# A minibinder against an ATP-binding protein

The target is an ATP-binding protein.

Target sequence: MTDADGQRDESGSGPVSIGRMTLYPEPESVARARRWFRKFLDPYDLSCSLDDCVLMISELVTNAILYGEAEDEWRVRVEWWRVNEALRVDVHNPGFPAHVRMRQPTADEAHGRGLCLVNELSDSWSAGPSPFGGTVVSFLVDGAWKS

Starting binder sequence: MIELTKEEEKFIRKVATEAAGPYLKSIFKEGGEEAQEKLVSFLKEALEDFRAGKKVSFDAAEEKIENIIKSLGLSPGAFDEESLREALDLLKSR

Backbone model:
Amino acid sequence: MTDADGQRDESGSGPVSIGRMTLYPEPESVARARRWFRKFLDPYDLSCSLDDCVLMISELVTNAILYGEAEDEWRVRVEWWRVNEALRVDVHNPGFPAHVRMRQPTADEAHGRGLCLVNELSDSWSAGPSPFGGTVVSFLVDGAWKS
Amino acid sequence: MIELTKEEEKFIRKVATEAAGPYLKSIFKEGGEEAQEKLVSFLKEALEDFRAGKKVSFDAAEEKIENIIKSLGLSPGAFDEESLREALDLLKSR
Repeated sequence: MTDADGQRDESGSGPVSIGRMTLYPEPESVARARRWFRKFLDPYDLSCSLDDCVLMISELVTNAILYGEAEDEWRVRVEWWRVNEALRVDVHNPGFPAHVRMRQPTADEAHGRGLCLVNELSDSWSAGPSPFGGTVVSFLVDGAWKS
Repeated sequence: MIELTKEEEKFIRKVATEAAGPYLKSIFKEGGEEAQEKLVSFLKEALEDFRAGKKVSFDAAEEKIENIIKSLGLSPGAFDEESLREALDLLKSR
């Protein structure tokens, strides 16, 4: 039943939403994102560095606030998921233009986009168009869960 | 019945999101009438301050909500758009 493994994986192993937050594009929201993420993750027994994740979220939220150019009322959306043994964090940035193409960034690109911590501390990261409009930046931390 | 202008509704949505966001799901899924009444009372106070031209500190508002949540034995949950909508509807029904 080797074919069934692929089918069962697709139907039974999707990302599990753990939590999300919505932030207005104000400097105070960076500190709020840090406090809320820590509070949401406090009940979980993590194998990864929560401090590193908080730094990466701070960098992404700061970038969203500094470079957002929304024409309407806009909010930064942060969602985090369990994906097998990994933690995935998506930061949706509706203020950026929607024409950003998904690709694997280089270290030089990360520096030019102010994403040095995400590039250094995550196991992988990417950026692309958000279904909510604008851009989503995502990072992944492998082996994040103790259980 | 409380009627909100568009500007007031935008402000209250922001207060609920910024001060109570981590707790909205817990309040509406686990907290029952007591938790919901305390949230709505807090939002009504925020509305009164807004109408009076007073500046609202969202950090102070978050601390006040956190104390309410602790007094009721609730834990943080996720931000939830349905619960935000329910909070606004409940405020308006007062």

Every structure and binding outcome described here comes from prediction, and none has been measured.

## Helix 3 and the target's helical face

The first mutant changes E to T at position 62, and affinity will probably fall sharply. In the starting design, which serves as the reference, this helix 3 glutamate forms a salt bridge with target R35 and both hydrogen-bonds to and rests against target W36. Threonine is shorter and uncharged, so it presumably cannot serve both partners. The mutant has no reliably predicted binding mode.

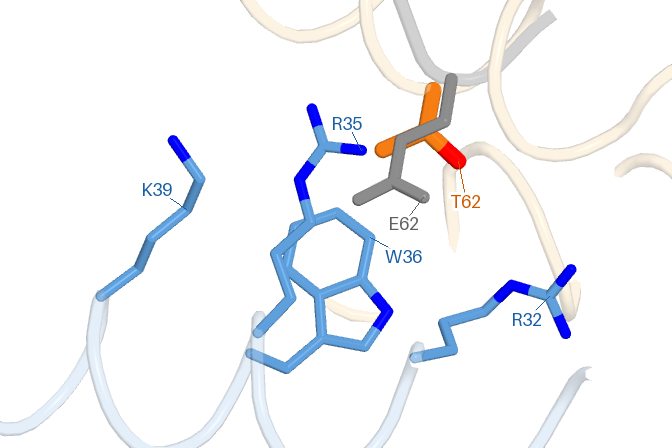
E to T at binder position 62 near target R32, R35, W36 and K39, with the old side chain gray, the new one orange and target residues blue. Dashes in these pictures mark polar contacts in a single prediction; the text follows the consensus of the predictions, so the two can differ.

With E to A at position 66, the modelled complex seems more loosely bound. One turn further along helix 3, E66 lies against target K39 and pairs with its charge. Alanine gives up both reach and charge, a likely cause of the decline, although the mutant's placement is too uncertain to inspect.

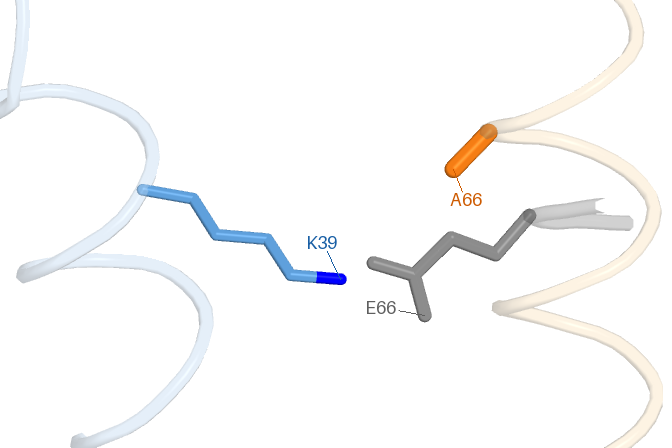
E to A at binder position 66, beside target K39.

Swap in a larger residue, E to Y at position 66, and the binder is predicted to end up much weaker. Tyrosine could in principle lie along target K39, but it cannot form a salt bridge, and no dependable pose emerges. Bulk appears to be no substitute for the carboxylate.

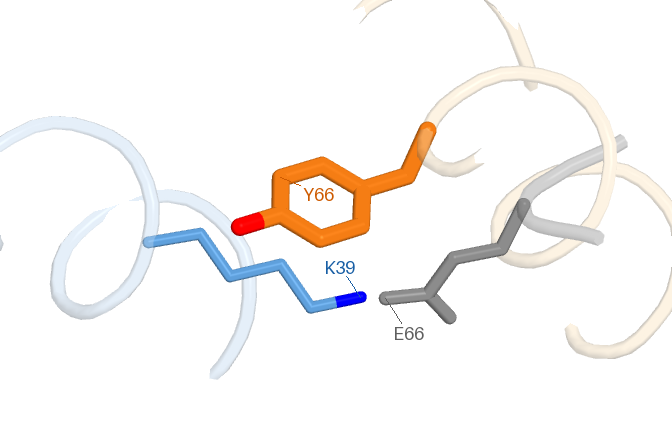
E to Y at binder position 66, beside target K39.

## Around target W36 and F40

For this binder, P to S at position 22 greatly hinders predicted binding. The helix 1 proline nestles against target W36 and F40, whose aromatic faces suit its nonpolar ring. Serine offers less surface and may also alter the local shape of the helix. Its contacts remain unknown because the model cannot settle on a complex.

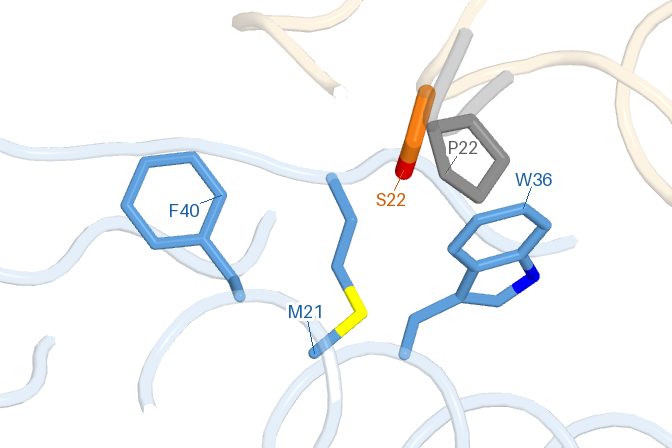
P to S at binder position 22, with target M21, W36 and F40.

If P changes to I at position 76, affinity will probably rise substantially. In this binder loop, proline touches target F40, whereas isoleucine reaches both F40 and K39. Its branched hydrocarbon plausibly covers the ring and the lysine's nonpolar stem more fully. Binder E18 loses its hydrogen bond to the backbone of target Y24, but the mutant still becomes the reference.

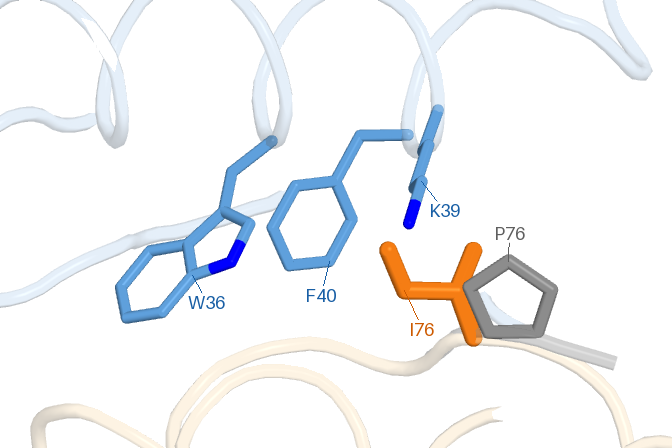
P to I at binder position 76, with target W36, K39 and F40.

## The binder loop and its flanking helices

With S to F at position 75 and E to W at position 81, the predicted complex seems far looser. The loop serine only grazes target M1, while E81, in helix 4, forms a salt bridge with target R75. The mutations add two large rings and remove that charge pair. No trustworthy pose results, and this mutant cannot separate their effects.

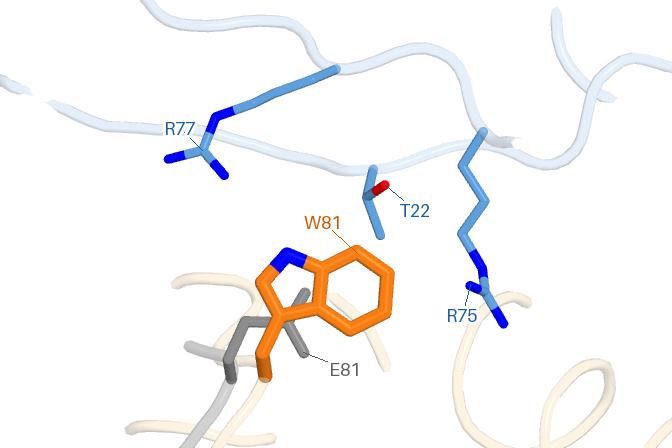
E to W at binder position 81, with target T22, R75 and R77.

Substitute E to I at position 62 and the binder is expected to be much weaker. In the current reference, E62 pairs with target R35 and K39 and hydrogen-bonds to W36. Isoleucine still touches R35 and W36 but makes none of these polar interactions. Elsewhere, binder F58 meets target R32, and binder E18 trades a backbone hydrogen bond to R32 for one to the target's Y24 backbone. Nonpolar contact alone seems insufficient at 62.

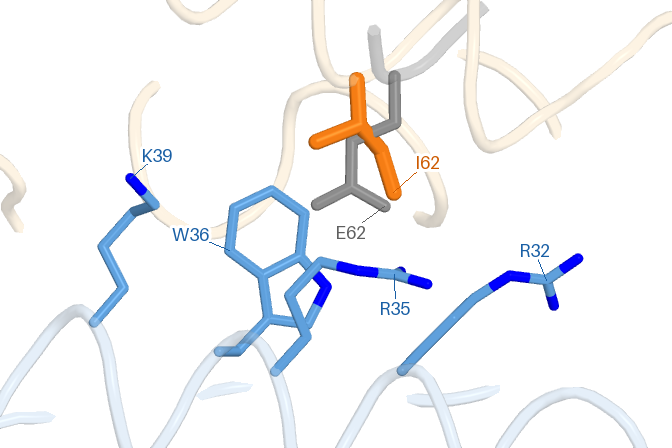
E to I at binder position 62, with target R32, R35, W36 and K39.

Together, P to D at position 22 and E to D at position 62 severely hinder modelled binding, and no credible pose is found. The first puts a charge where proline met target W36 and F40. The second keeps the charge facing target R35 and K39 but shortens its reach. Either could be responsible, so the pair does not establish whether aspartate alone would serve at 62.

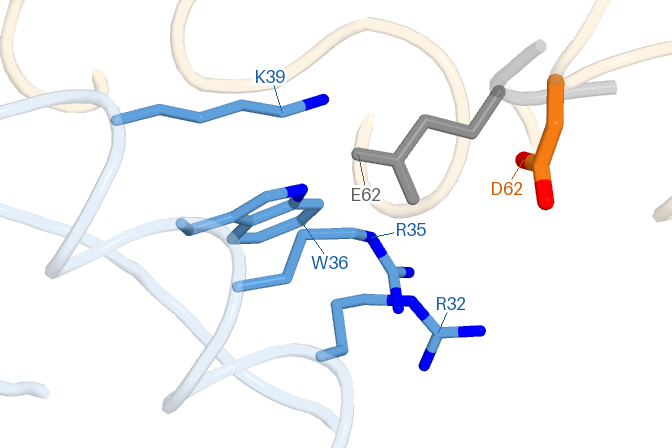
E to D at binder position 62, with the mutant laid onto the earlier design's pose near target R32, R35, W36 and K39.

If E changes to W at position 81 alone, affinity will probably drop steeply. Tryptophan lies against target R75 and R77, but the salt bridge to R75 is gone. These arginines appear to prefer an opposite charge to an aromatic face. This mutation could by itself account for the earlier result with F75.

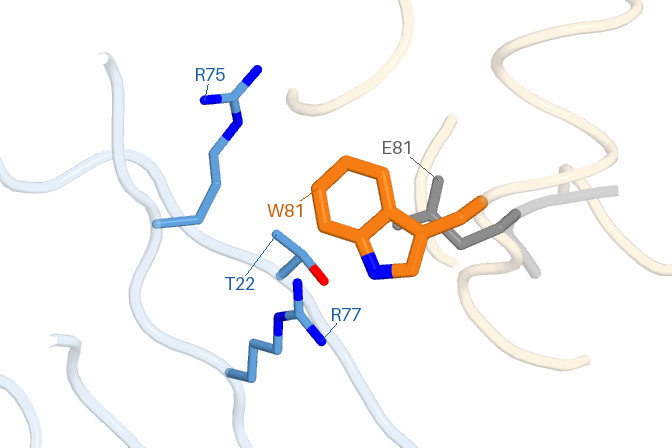
E to W at binder position 81, shown with target T22, R75 and R77.

With G to V at position 77 and A to V at position 78, the computed complex seems much less tightly bound. In the reference loop, G77 skims target F40 and A78 sits against target G19. Branched valines may crowd this close approach or restrict the loop's backbone, but without a reliable pose neither explanation can be checked.

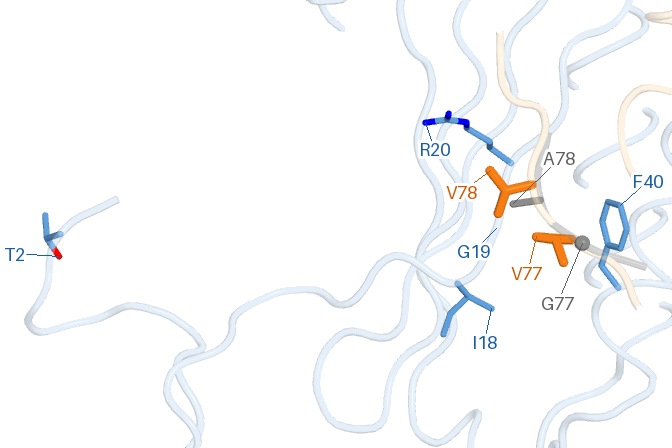
G to V at binder position 77 and A to V at 78, near target G19, R20 and F40.

Introduce K to H at position 10 and E to L at position 66, and the binder is predicted to be far weaker, with no well-defined placement. K10, in helix 1, makes only glancing contact with target E73. Leucine at 66 forfeits the salt bridge to target K39, as alanine and tyrosine do. That loss is a reasonable suspect, though histidine may contribute.

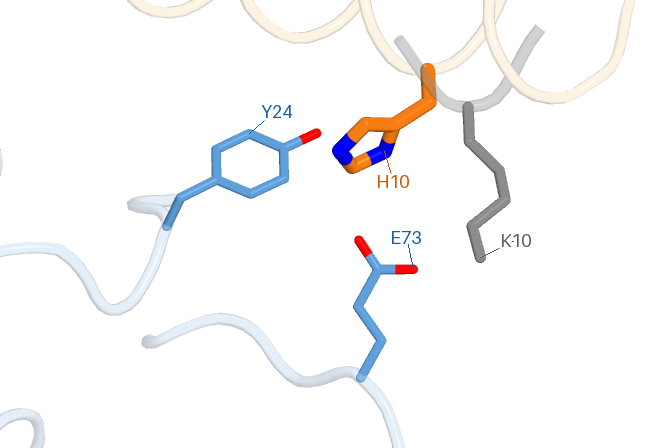
K to H at binder position 10, with target Y24 and E73.

## Helix 1 and the surface around target Y24

For this binder, E to Q at position 18 helps predicted binding. The helix 1 glutamate touches target Y24 and R32 but lies close to the like charge of target E26. Glutamine keeps those contacts and the backbone hydrogen bond to R32, while adding hydrogen bonds to target S29 and the Y24 backbone. A neutral amide of similar size probably relieves repulsion and supplies a donor that glutamate lacks. This mutant becomes the reference.

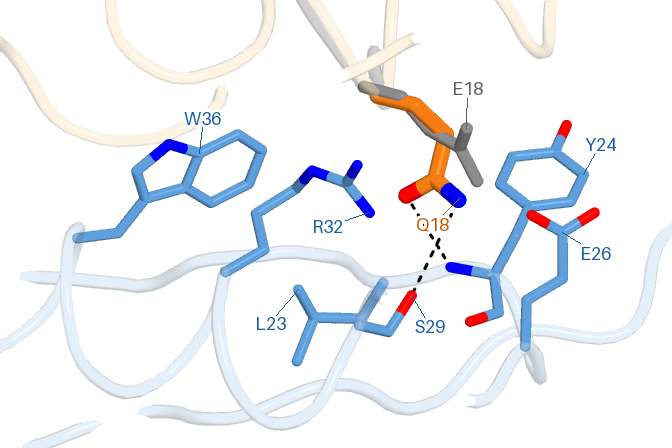
E to Q at binder position 18, with target Y24, E26, S29 and R32.

If T changes to V at position 17 and K to P at position 55, affinity will probably increase. Valine keeps threonine's contacts with target T22 and Y24 and also reaches target R75, so a methyl in place of the hydroxyl may suit this site. Loop position 55 has no persistent target contact before or after, although proline could stiffen the binder. Binder K10 loses contacts with target D72 and E73. Neither mutation can be credited alone, and both enter the reference.

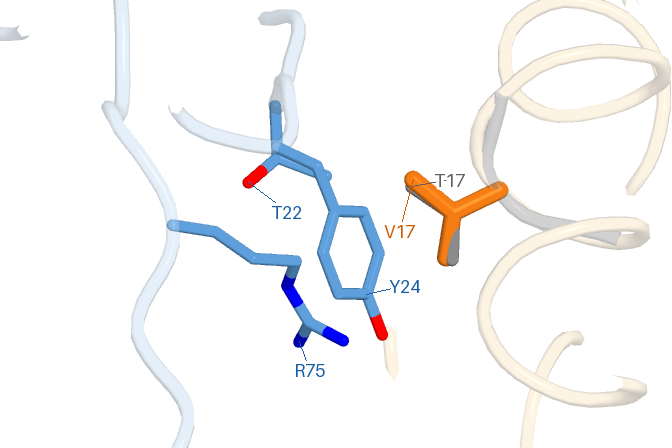
T to V at binder position 17, with target T22, Y24 and R75.

With K to H at position 14 and Q to N at position 18, the modelled complex seems about as tightly bound as the reference, which is retained. Histidine stays against target Y24 and replaces the salt bridge to target E26 with a hydrogen bond. Asparagine keeps hydrogen bonds with E26 and R32 and rests against R32, but loses Y24 and S29. Binder D59 also loses its salt bridge to target R32. The contacts do not explain why these losses cost so little.

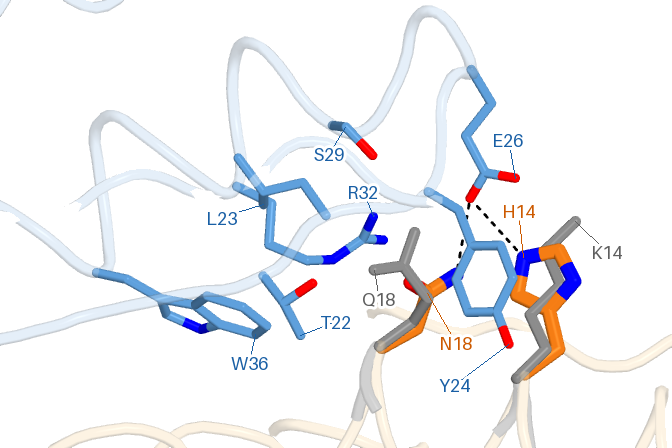
K to H at binder position 14 and Q to N at 18, with target Y24, E26, S29 and R32.

Swap K to R at position 25 and the binder is expected to bind much like the reference, which again stays. Neither side chain at this helix 1 position makes lasting contact with the target, so exchanging one positive residue for another probably changes little at the interface.

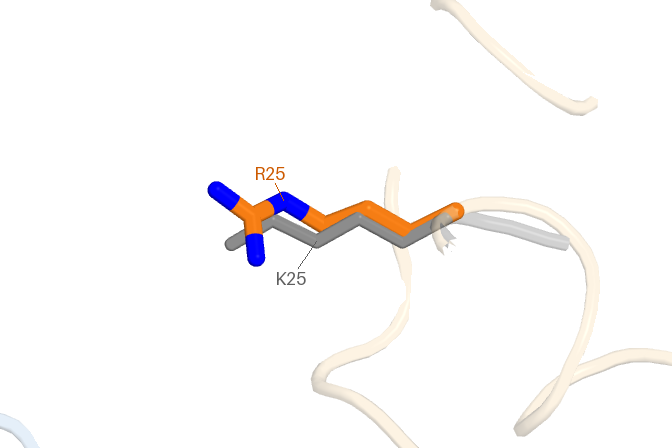
K to R at binder position 25, with no target residue close enough to be drawn.

## The target's strand and neighboring arginine

In combination, F to I at position 79 and E to M at position 81 strongly hinder predicted binding. Loop residue F79 hydrogen-bonds through its backbone to target R20 and lies against target M21 and T22. Isoleucine may fit this strand less well, while methionine cannot keep the salt bridge to target R75. The complex is too uncertain to interpret, and the mutations' shares are unresolved.

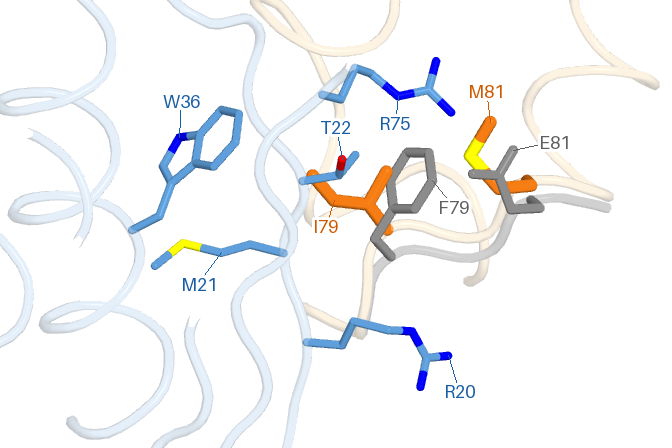
F to I at binder position 79 and E to M at 81, with the mutant laid onto the earlier design's pose near target R20, M21, T22 and R75.

If R changes to H at position 13 and V to K at position 17, affinity will probably decrease greatly. In the reference, R13 pairs with target E73, and V17 fits against target T22, Y24 and R75. The mutant adopts a different pose in which neither new residue holds a target contact. Losing the salt bridge, placing a positive charge beside R75, or both could drive the shift.

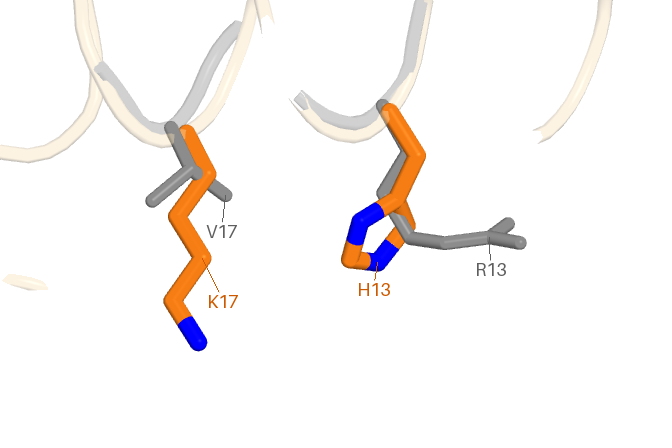
V to K at binder position 17 and R to H at 13, with the old binder laid onto the new pose and no target residue close enough to be drawn.

With K to A at position 14 and F to D at position 79, the predicted complex seems far more loosely bound. Alanine still touches target Y24 but loses the salt bridge to E26. Aspartate touches target M21 and hydrogen-bonds to T22, but the backbone bonds to R20 disappear. Binder V17 loses target T22, and binder Q18 gains a hydrogen bond to target R32 while losing those to Y24 and S29. The disturbance is widespread and cannot be assigned to one mutation.

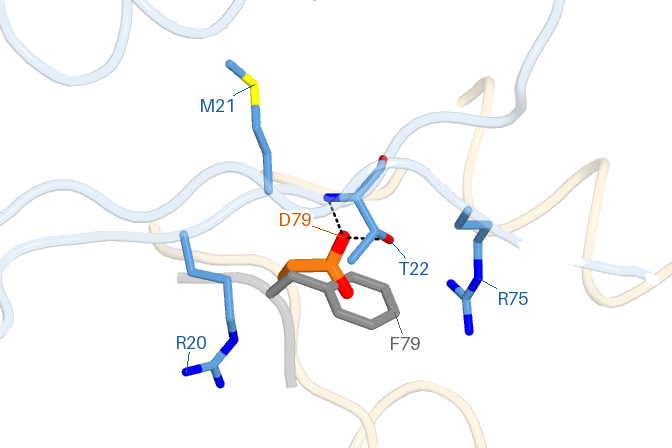
F to D at binder position 79, with target R20, M21, T22 and R75.

## The complete interface

The best design carries T to V at position 17, E to Q at 18, K to P at 55 and P to I at 76. Its interface is confidently modelled, and it is predicted to bind far better than the starting design.

Final binder sequence: MIELTKEEEKFIRKVAVQAAGPYLKSIFKEGGEEAQEKLVSFLKEALEDFRAGKPVSFDAAEEKIENIIKSLGLSIGAFDEESLREALDLLKSR

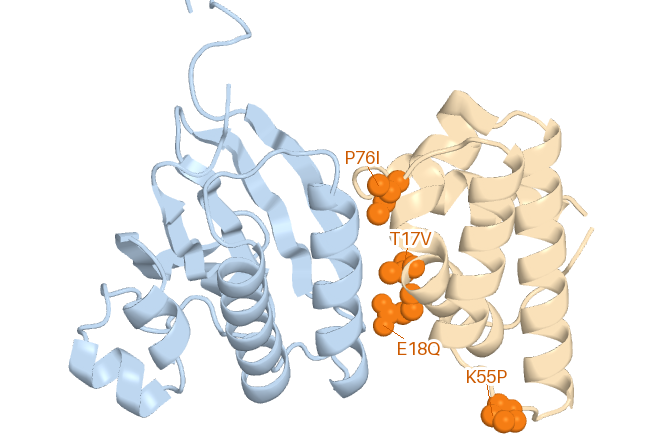
The whole final complex, with the target pale blue, the binder pale orange and side chains that differ from the start as orange spheres.

The predictions favor acidic side chains opposite the target's positive residues: binder E62 at R35 and W36, E66 at K39, and E81 at R75. Binder D59 also pairs with target R32 and R35, though it is never varied. Near target E26, they favor a neutral amide at binder position 18, while binder K14 and R13 supply positive partners for target E26 and E73.

Among nonpolar contacts, the predictions favor isoleucine at binder position 76 against target K39 and F40, and proline at 22 against W36. Evidence from paired mutations also supports valine at 17 beside target T22 and Y24, small residues at 77 and 78, and phenylalanine at 79 along the target's R20 to T22 strand.

The changes to avoid, on these predictions, are trading the glutamates at 62, 66 or 81 for uncharged side chains, making position 22 polar, and returning a negative charge to 18. Added bulk at 77 and 78 and a charge at 17 or 79 are also disfavored, with less certainty because each appears only alongside another mutation.